Interviewer: One phenylalanine, next to a tryptophan on a target helix, has the starting nanobody gathered around it. The target is a glutaredoxin domain-containing protein from Alcanivorax, possibly just one domain of it.

Target sequence: MKRLVTKWKRWFQGSDSPALGRSPAQQRTLDQAGENLTLFFFPSCPFCRKVLREIEHMQLTIECRNIRQDVGARDALKAGGGRTTVPCLLISEGEQVQWLYESSDIVRFLRAWSASVLSG

Starting nanobody, numbered sequentially rather than by an antibody scheme: QVQLVESGGGLVQAGGSLRLSCAASRRILGLLGMAWFRQAPGKEREFVAKISWFAAFTTYGDSVKGRFTISRDNAEYLVYLQMDSLKPEDTAVYYCAAEAFIPRINPGELYYYWGQGTQVTVSS

Modelled complex:
Amino acid sequence: MKRLVTKWKRWFQGSDSPALGRSPAQQRTLDQAGENLTLFFFPSCPFCRKVLREIEHMQLTIECRNIRQDVGARDALKAGGGRTTVPCLLISEGEQVQWLYESSDIVRFLRAWSASVLSG
Amino acid sequence: QVQLVESGGGLVQAGGSLRLSCAASRRILGLLGMAWFRQAPGKEREFVAKISWFAAFTTYGDSVKGRFTISRDNAEYLVYLQMDSLKPEDTAVYYCAAEAFIPRINPGELYYYWGQGTQVTVSS
């Protein structure tokens, strides 16, 4: 398991140290893939700030919906995710959607997701 | 319980073509990418092709580049491997694999699903 997990991770995501600077093509790819992601948040939430800082550090372009300013966002979160807790990341691909809660899980997902997107 | 099921393997003459399919039995939560690997008797499992799920980037092993094409169905958890200009050295069991982010699975929150494999035999 441990060695196999590391081996397969290398093939799917690479084994690189964090790269300084992306090519413009890589950044465009991340920006385009980021259209599949929506973060539900409110500004004073410390756990949301943790995710927002990671998004900024990774230079991601992700739609962020403030559930305390946007009733439509709050309603969508409750109807789709089943809870109004934040942060929550909506992950969509075509007709399929996934709702990911918990700031630590979201941060780890964004790291794995970005590595996967750029490993082409 | 996600299961990956390969199909489309078989016997083919050198120079011929085959198309493999891989279907997930249910939705793959957190799917990041899908790939094909192959294993000939007595050899280690070899990377063949990969497709990243959100960007649809494709990557190929050197021995199959230009002959094999990985693709996916956007509406389904389905991937295909089109294999053209087949050679006897392509003879192997071909495995479908998927990488998914699943919280709380140690050590890295990543989980790998594997299919049972489908035999491809290329005769000269």
């Amino acid at each position: 398991m441990k060695r196999l997990v590391t081996k397969w991770k290398r093939w799917f995501q690479g084994s690189d140290s964090p790269a300084l600077g992306r090519s413009p093509a890589q950044q465009r790819t991340l920006d385009q893939a980021g259209e599949n992601l929506t973060l539900f948040f409110f500004p004073s939430c410390p756990f949301c700030r943790k995710v927002l800082r990671e998004i900024e550090h990774m230079q991601l372009t992700i739609e962020c919906r403030n559930i305390r300013q946007d009733v439509g966002a709050r309603d969508a979160l409750k109807a789709g995710g089943g809870r109004t807790t934040v942060p929550c990341l909506l992950i969509s691909e075509g007709e399929q959607v996934q709702w990911l809660y918990e700031s630590s899980d979201i941060v780890r997902f964004l790291r794995a997701w970005s590595a996967s997107v750029l490993s082409g | 319980q996600v299961q990956l099921v390969e199909s489309g393997g078989g016997l083919v003459q050198a120079g011929g073509s085959l198309r493999l399919s891989c279907a997930a039995s249910r939705r793959i939560l957190g799917l990041l990418g899908m790939a094909w690997f192959r294993q000939a008797p007595g050899k280690e499992r070899e990377f063949v092709a990969k497709i990243s799920w959100f960007a649809a980037f494709t990557t190929y092993g050197d021995s199959v580049k230009g002959r094999f094409t990985i693709s996916r169905d956007n509406a389904e958890y389905l991937v295909y491997l089109q294999m053209d200009s087949l050679k006897p050295e392509d003879t192997a069991v071909y495995y479908c694999a998927a990488e998914a982010f699943i919280p709380r699975i140690n050590p890295g929150e990543l989980y790998y699903y594997w299919g049972q494999g489908t035999q491809v035999t290329v005769s000269s």

Designer: That is the target's Phe12. Every structure and every effect on binding here is computed, not measured. Each mutant is compared with the baseline, the best design so far.

Interviewer: Does the binder swap Pro107Ser outperform the baseline?

Designer: No, it is predicted to underperform. This CDR3 proline has no steady target contact, and the mutant cannot be placed reliably on the target. The contacts don't explain why.

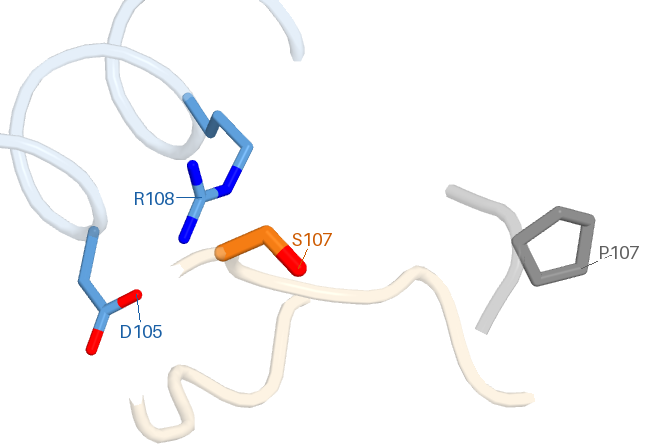
Pro107Ser, overlaid on the earlier pose near target Asp105 and Arg108, with the old side chain gray, the new one orange and target residues blue. In every panel, a dashed line is a polar contact in that particular model; the text counts only contacts that most of the models share.

Interviewer: With Arg27Glu/Gly30Asp/Tyr112Met, does the binder become less sticky?

Designer: Yes, it is predicted to be less sticky, and its pose is uncertain. In the baseline's CDR1, Arg27 hydrogen-bonds to the target's Val97 backbone, and the Gly30 backbone to target Gln98. CDR3's Tyr112 lies against target Val5, Trp8, Lys9 and Phe12. Any of the swaps could be responsible.

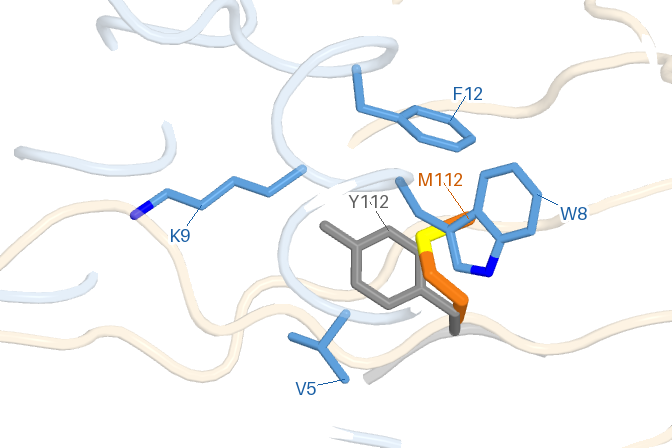
Tyr112Met, overlaid on the earlier pose beside target Val5, Trp8, Lys9 and Phe12.

Interviewer: Explain what Ser52Leu does to binding.

Designer: It impairs predicted binding. This CDR2 serine only grazes the target's Ser116, and with leucine no dependable pose emerges. A branched, greasy side chain may fit poorly beside that hydroxyl.

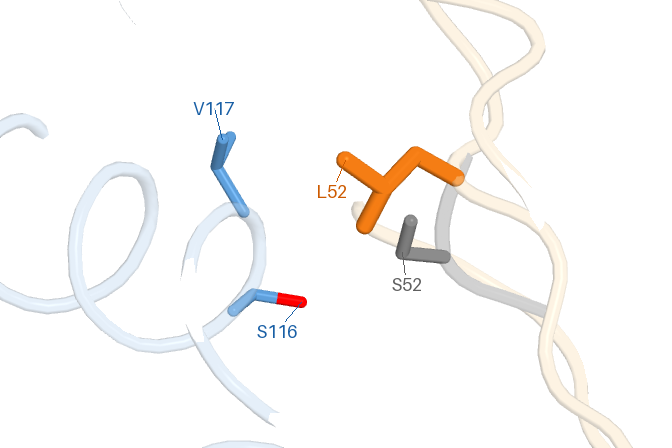
Ser52Leu beside target Ser116 and Val117.

Interviewer: Does Gly30Ile beat the baseline?

Designer: Yes, it is predicted to outperform, and becomes the baseline. Glycine offers only a backbone hydrogen bond to target Gln98, whereas isoleucine rests against Gln98 and Phe109. Covering that aromatic ring probably helps. CDR3 also gains contacts, although Arg27 and Tyr112 lose their hydrogen bonds to the target backbone.

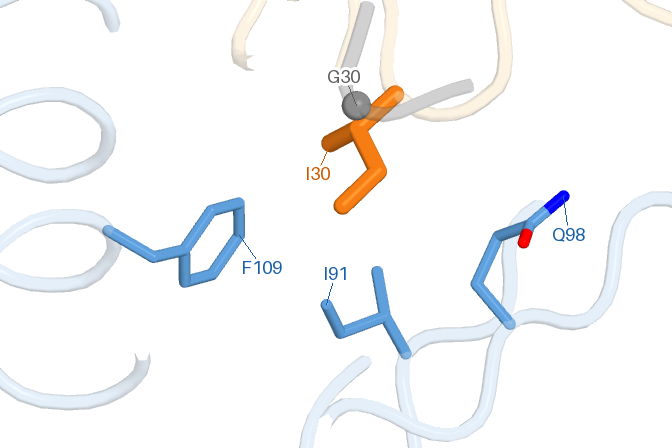
Gly30Ile among target Ile91, Gln98 and Phe109.

Interviewer: Is the Ala98Val mutant less sticky?

Designer: Yes, by prediction. Either side chain at this CDR3 position just brushes the target's Phe12, and the binder's Tyr112 even gains contact with target Leu4. The contacts leave the decline unexplained.

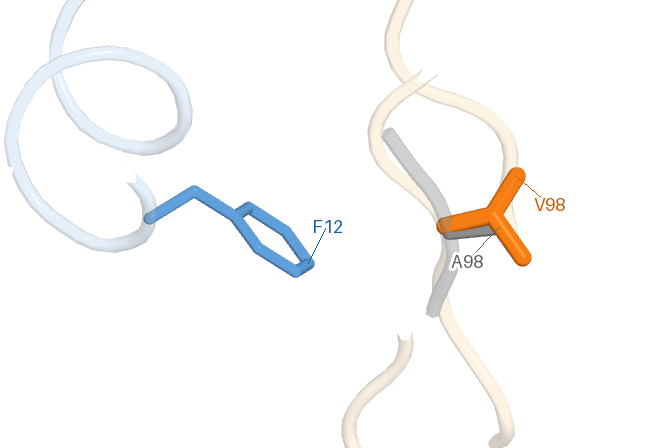
Ala98Val near target Phe12.

Interviewer: What does Ala55Glu/Phe101Pro/Leu110Thr do?

Designer: It severely impairs predicted binding and leaves the pose unresolved. CDR2's Ala55 hardly reaches the target, but in CDR3, Phe101 lies against target Leu100, Asp105, Arg108 and Phe109, and Leu110 against Lys9, Gln13 and Ala112. Losing that hydrophobic bulk is a plausible cause, though no swap is isolated.

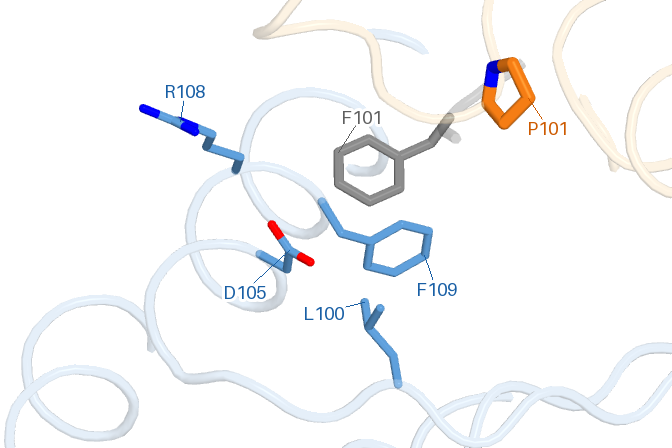
Phe101Pro, overlaid on the earlier pose among target Leu100, Asp105, Arg108 and Phe109.

Interviewer: Does Pro107Thr outperform the baseline?

Designer: No, they are predicted to perform alike, so proline stays. In this baseline it leans on the target's Arg108, while threonine makes a backbone hydrogen bond to target Asp105. Neighboring loop residues gain contacts, but Tyr112 loses target Trp8, so the changes may cancel.

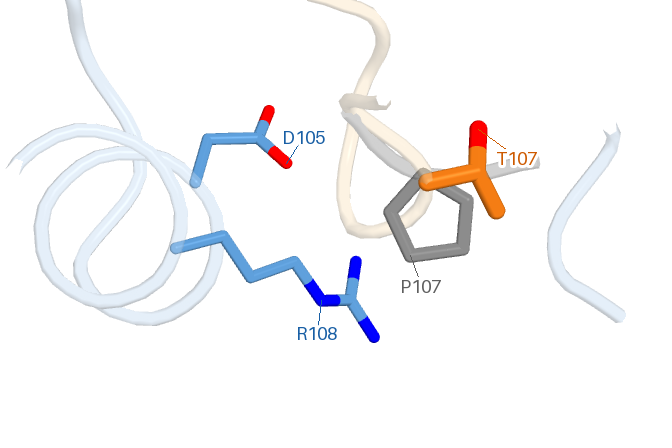
Pro107Thr near target Asp105 and Arg108.

Interviewer: With Arg26Tyr, does the binder lose stickiness?

Designer: Yes, it is expected to. This CDR1 arginine skims target Gln96, and tyrosine skims Gln98 instead. The binder's Leu32 and Lys50 gain contacts, so the interface offers no clear reason for the loss.

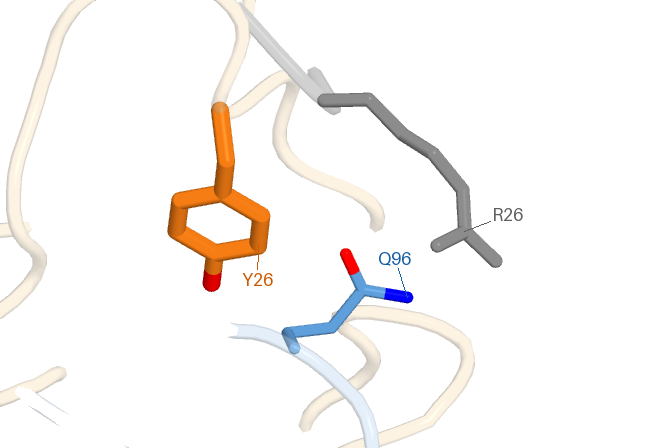
Arg26Tyr near target Gln96.

Interviewer: Explain the effect of Ser52Asn.

Designer: It enhances predicted binding and is carried forward. Serine makes only glancing contact with target Ser116 and Val117, whereas asparagine hydrogen-bonds to Ser116. The binder's Lys50 also settles against target Phe12. The amide seems to supply both reach and polarity, where the similarly sized leucine has no hydrogen bond to offer.

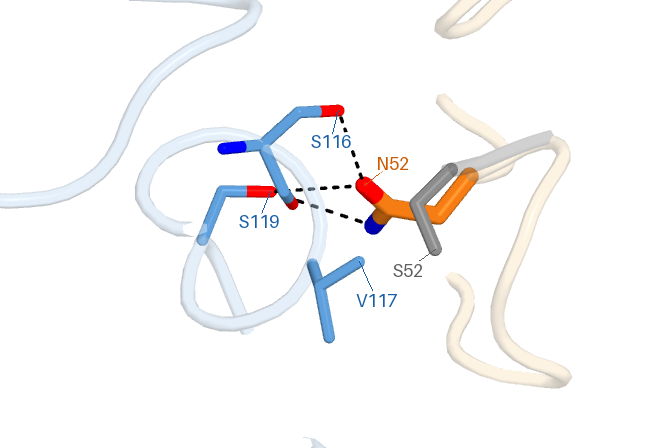
Ser52Asn beside target Ser116, Val117 and Ser119.

Interviewer: Does Gly33Leu do better than the baseline?

Designer: No, it is predicted to underperform badly. The CDR1 glycine scarcely meets the target's Phe12, and leucine presses against it. But the binder's Lys50 loses that ring, and Glu99 stops resting against target Gln13. I infer that glycine leaves room its neighbors need.

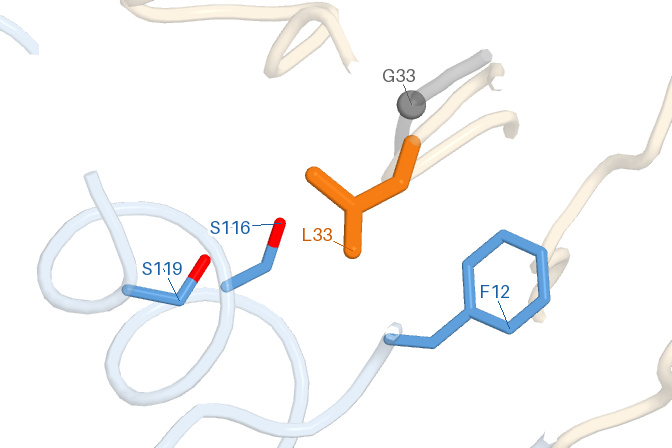
Gly33Leu near target Phe12, Ser116 and Ser119.

Interviewer: Does Ile105Gly make the binder less sticky?

Designer: No, it is predicted to be stickier, and this is the new baseline. The CDR3 isoleucine has no lasting target contact, while glycine hydrogen-bonds through its backbone to the target's Asp105. Flexibility may let the loop approach. Elsewhere, Leu29 gains side-chain contact with target Gln98, and Lys50 slips off Phe12.

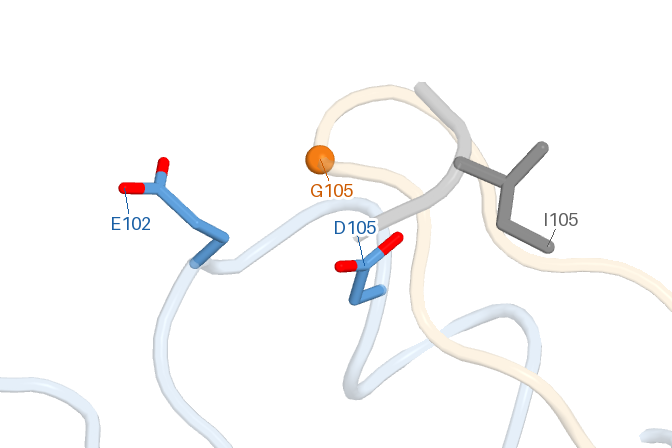
Ile105Gly near target Glu102 and Asp105, with the old binder overlaid on the new pose.

Interviewer: What does Pro107Asp do to binding?

Designer: It leaves predicted binding about unchanged, so it isn't kept. Proline's contact with the target's Arg108 becomes a salt bridge. Charge pairs at a surface often gain little, because both partners must shed water.

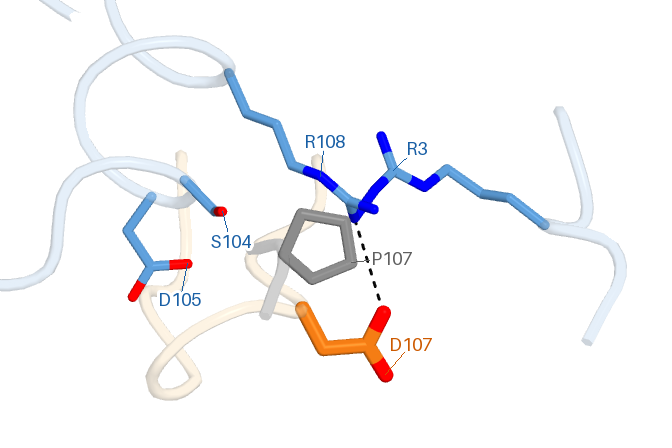
Pro107Asp near target Arg3, Ser104, Asp105 and Arg108.

Interviewer: Does Glu99Ser outperform the baseline?

Designer: No, it falls far short in the prediction. CDR3's Glu99 lies against target Phe12 and Gln13 and hydrogen-bonds to Gln13. Serine keeps only the Phe12 contact, presumably being too short for the rest. Leu29 also loses its packing with target Gln98.

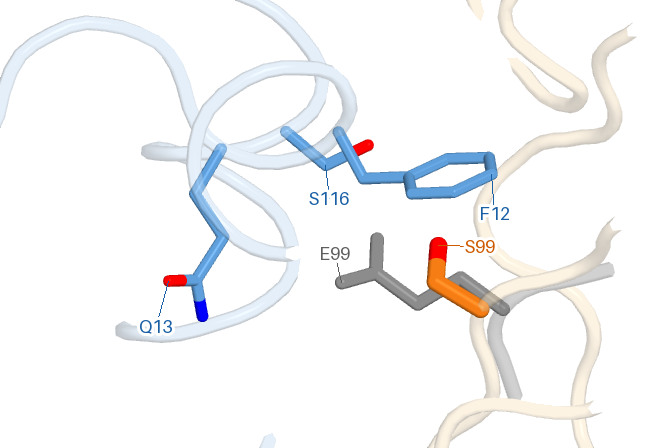
Glu99Ser near target Phe12, Gln13 and Ser116.

Interviewer: Is the binder less sticky with Leu29Ser?

Designer: No, it is modelled as about equally sticky, and leucine stays. Serine gives up the packing against target Gln98 but keeps the backbone hydrogen bond to it. This CDR1 side chain apparently contributes little.

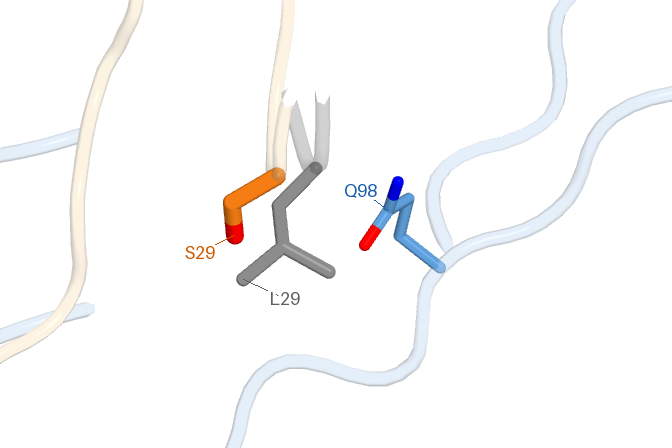
Leu29Ser beside target Gln98.

Interviewer: Explain what Arg27Tyr does.

Designer: It sharply impairs predicted binding. Arginine only lightly touches target Gln96 and Gln98 in this baseline, tyrosine makes no steady contact, and Leu29 no longer packs against Gln98. Such small changes don't account for so large a drop.

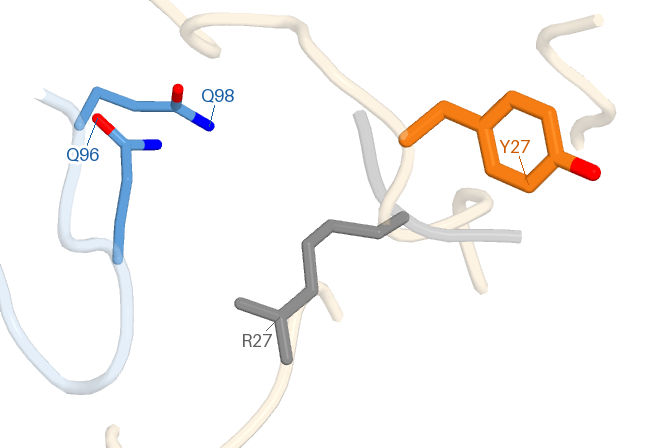
Arg27Tyr near target Gln96 and Gln98.

Interviewer: Does Asn52Trp improve on the baseline?

Designer: No, it is predicted to do far worse. Asparagine hydrogen-bonds to both the side chain and backbone of target Ser116. Tryptophan trades that for packing against Trp113, Ser116 and Val117, and the pose shifts. New contacts form, but the binder's Phe47 and Lys50 lose target Trp11. Together with leucine, this suggests the position suits a compact polar residue.

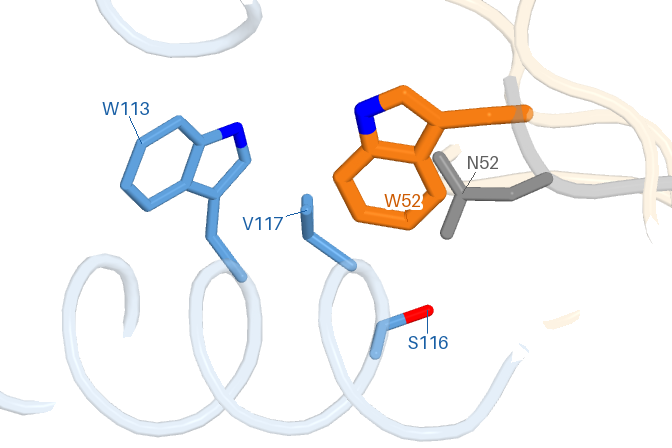
Asn52Trp against target Trp113, Ser116 and Val117.

Interviewer: With Leu29Gly/Ile102Val/Asn106Gly, does stickiness fall?

Designer: No, it is predicted to rise, and all three swaps join the baseline. Gly29 keeps only a faint touch on target Gln98. In CDR3, position 102 has no steady contact either way, and 106 loses its slight one with target Asp105. The gains appear elsewhere: the binder's Arg26 forms a salt bridge with target Glu93 and rests on Gln96, while Tyr77 shifts its packing from Gln96 to Glu93. Smaller residues may let the loops resettle, but no single swap can be credited.

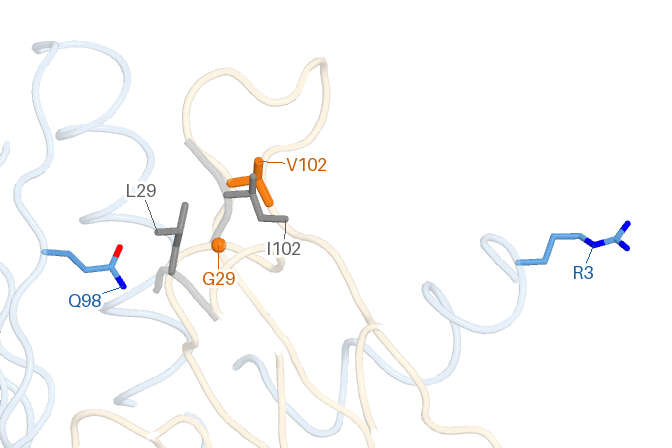
Leu29Gly and Ile102Val, with target Arg3 and Gln98.

Interviewer: What does Arg104Ser do to binding?

Designer: Predicted binding is about unchanged, so arginine stays. Its salt bridge to the target's Asp105 gives way to backbone hydrogen bonds from CDR3's Ser104, Gly105 and Gly106 to that same residue, which may compensate.

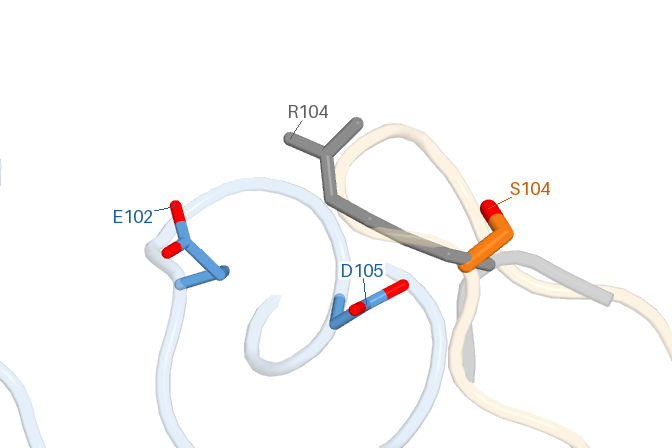
Arg104Ser near target Glu102 and Asp105.

Interviewer: Which design comes out best overall?

Designer: The one carrying Leu29Gly/Gly30Ile/Ser52Asn/Ile102Val/Ile105Gly/Asn106Gly. It is predicted to bind far better than the start, and its modelled interface is confident.

Final sequence: QVQLVESGGGLVQAGGSLRLSCAASRRIGILLGMAWFRQAPGKEREFVAKINWFAAFTTYGDSVKGRFTISRDNAEYLVYLQMDSLKPEDTAVYYCAAEAFVPRGGPGELYYYWGQGTQVTVSS

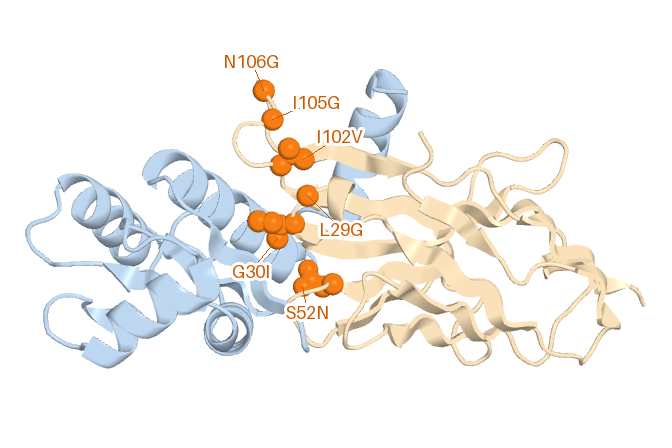
The whole final complex, target pale blue and binder pale orange, with side chains that differ from the start as orange spheres.

Interviewer: So what does this target want from a binder?

Designer: The predictions favor hydrophobic cover for its helices. The binder's Phe37, Phe47, Tyr112 and Trp114 meet the patch formed by target Trp8, Trp11 and Phe12. Ile30 and Phe101 cover target Phe109, while Leu32 and Phe54 meet Trp113. Of these binder residues, only Ile30 is tested by a single swap.

They also favor polar side chains of the right length: Asn52 for target Ser116, and Glu99 for target Gln13. Binder positions 33 and 98 do best left small, glycine suits 105, and the arginines at 26 and 27 fare better than tyrosine. Salt bridges from positions 104 and 107 appear optional.

Avoid bulky hydrophobic residues at 52, crowding target Phe12 and shortening Glu99. Here an added contact can come with worse predicted binding, especially when established contacts are lost along the way.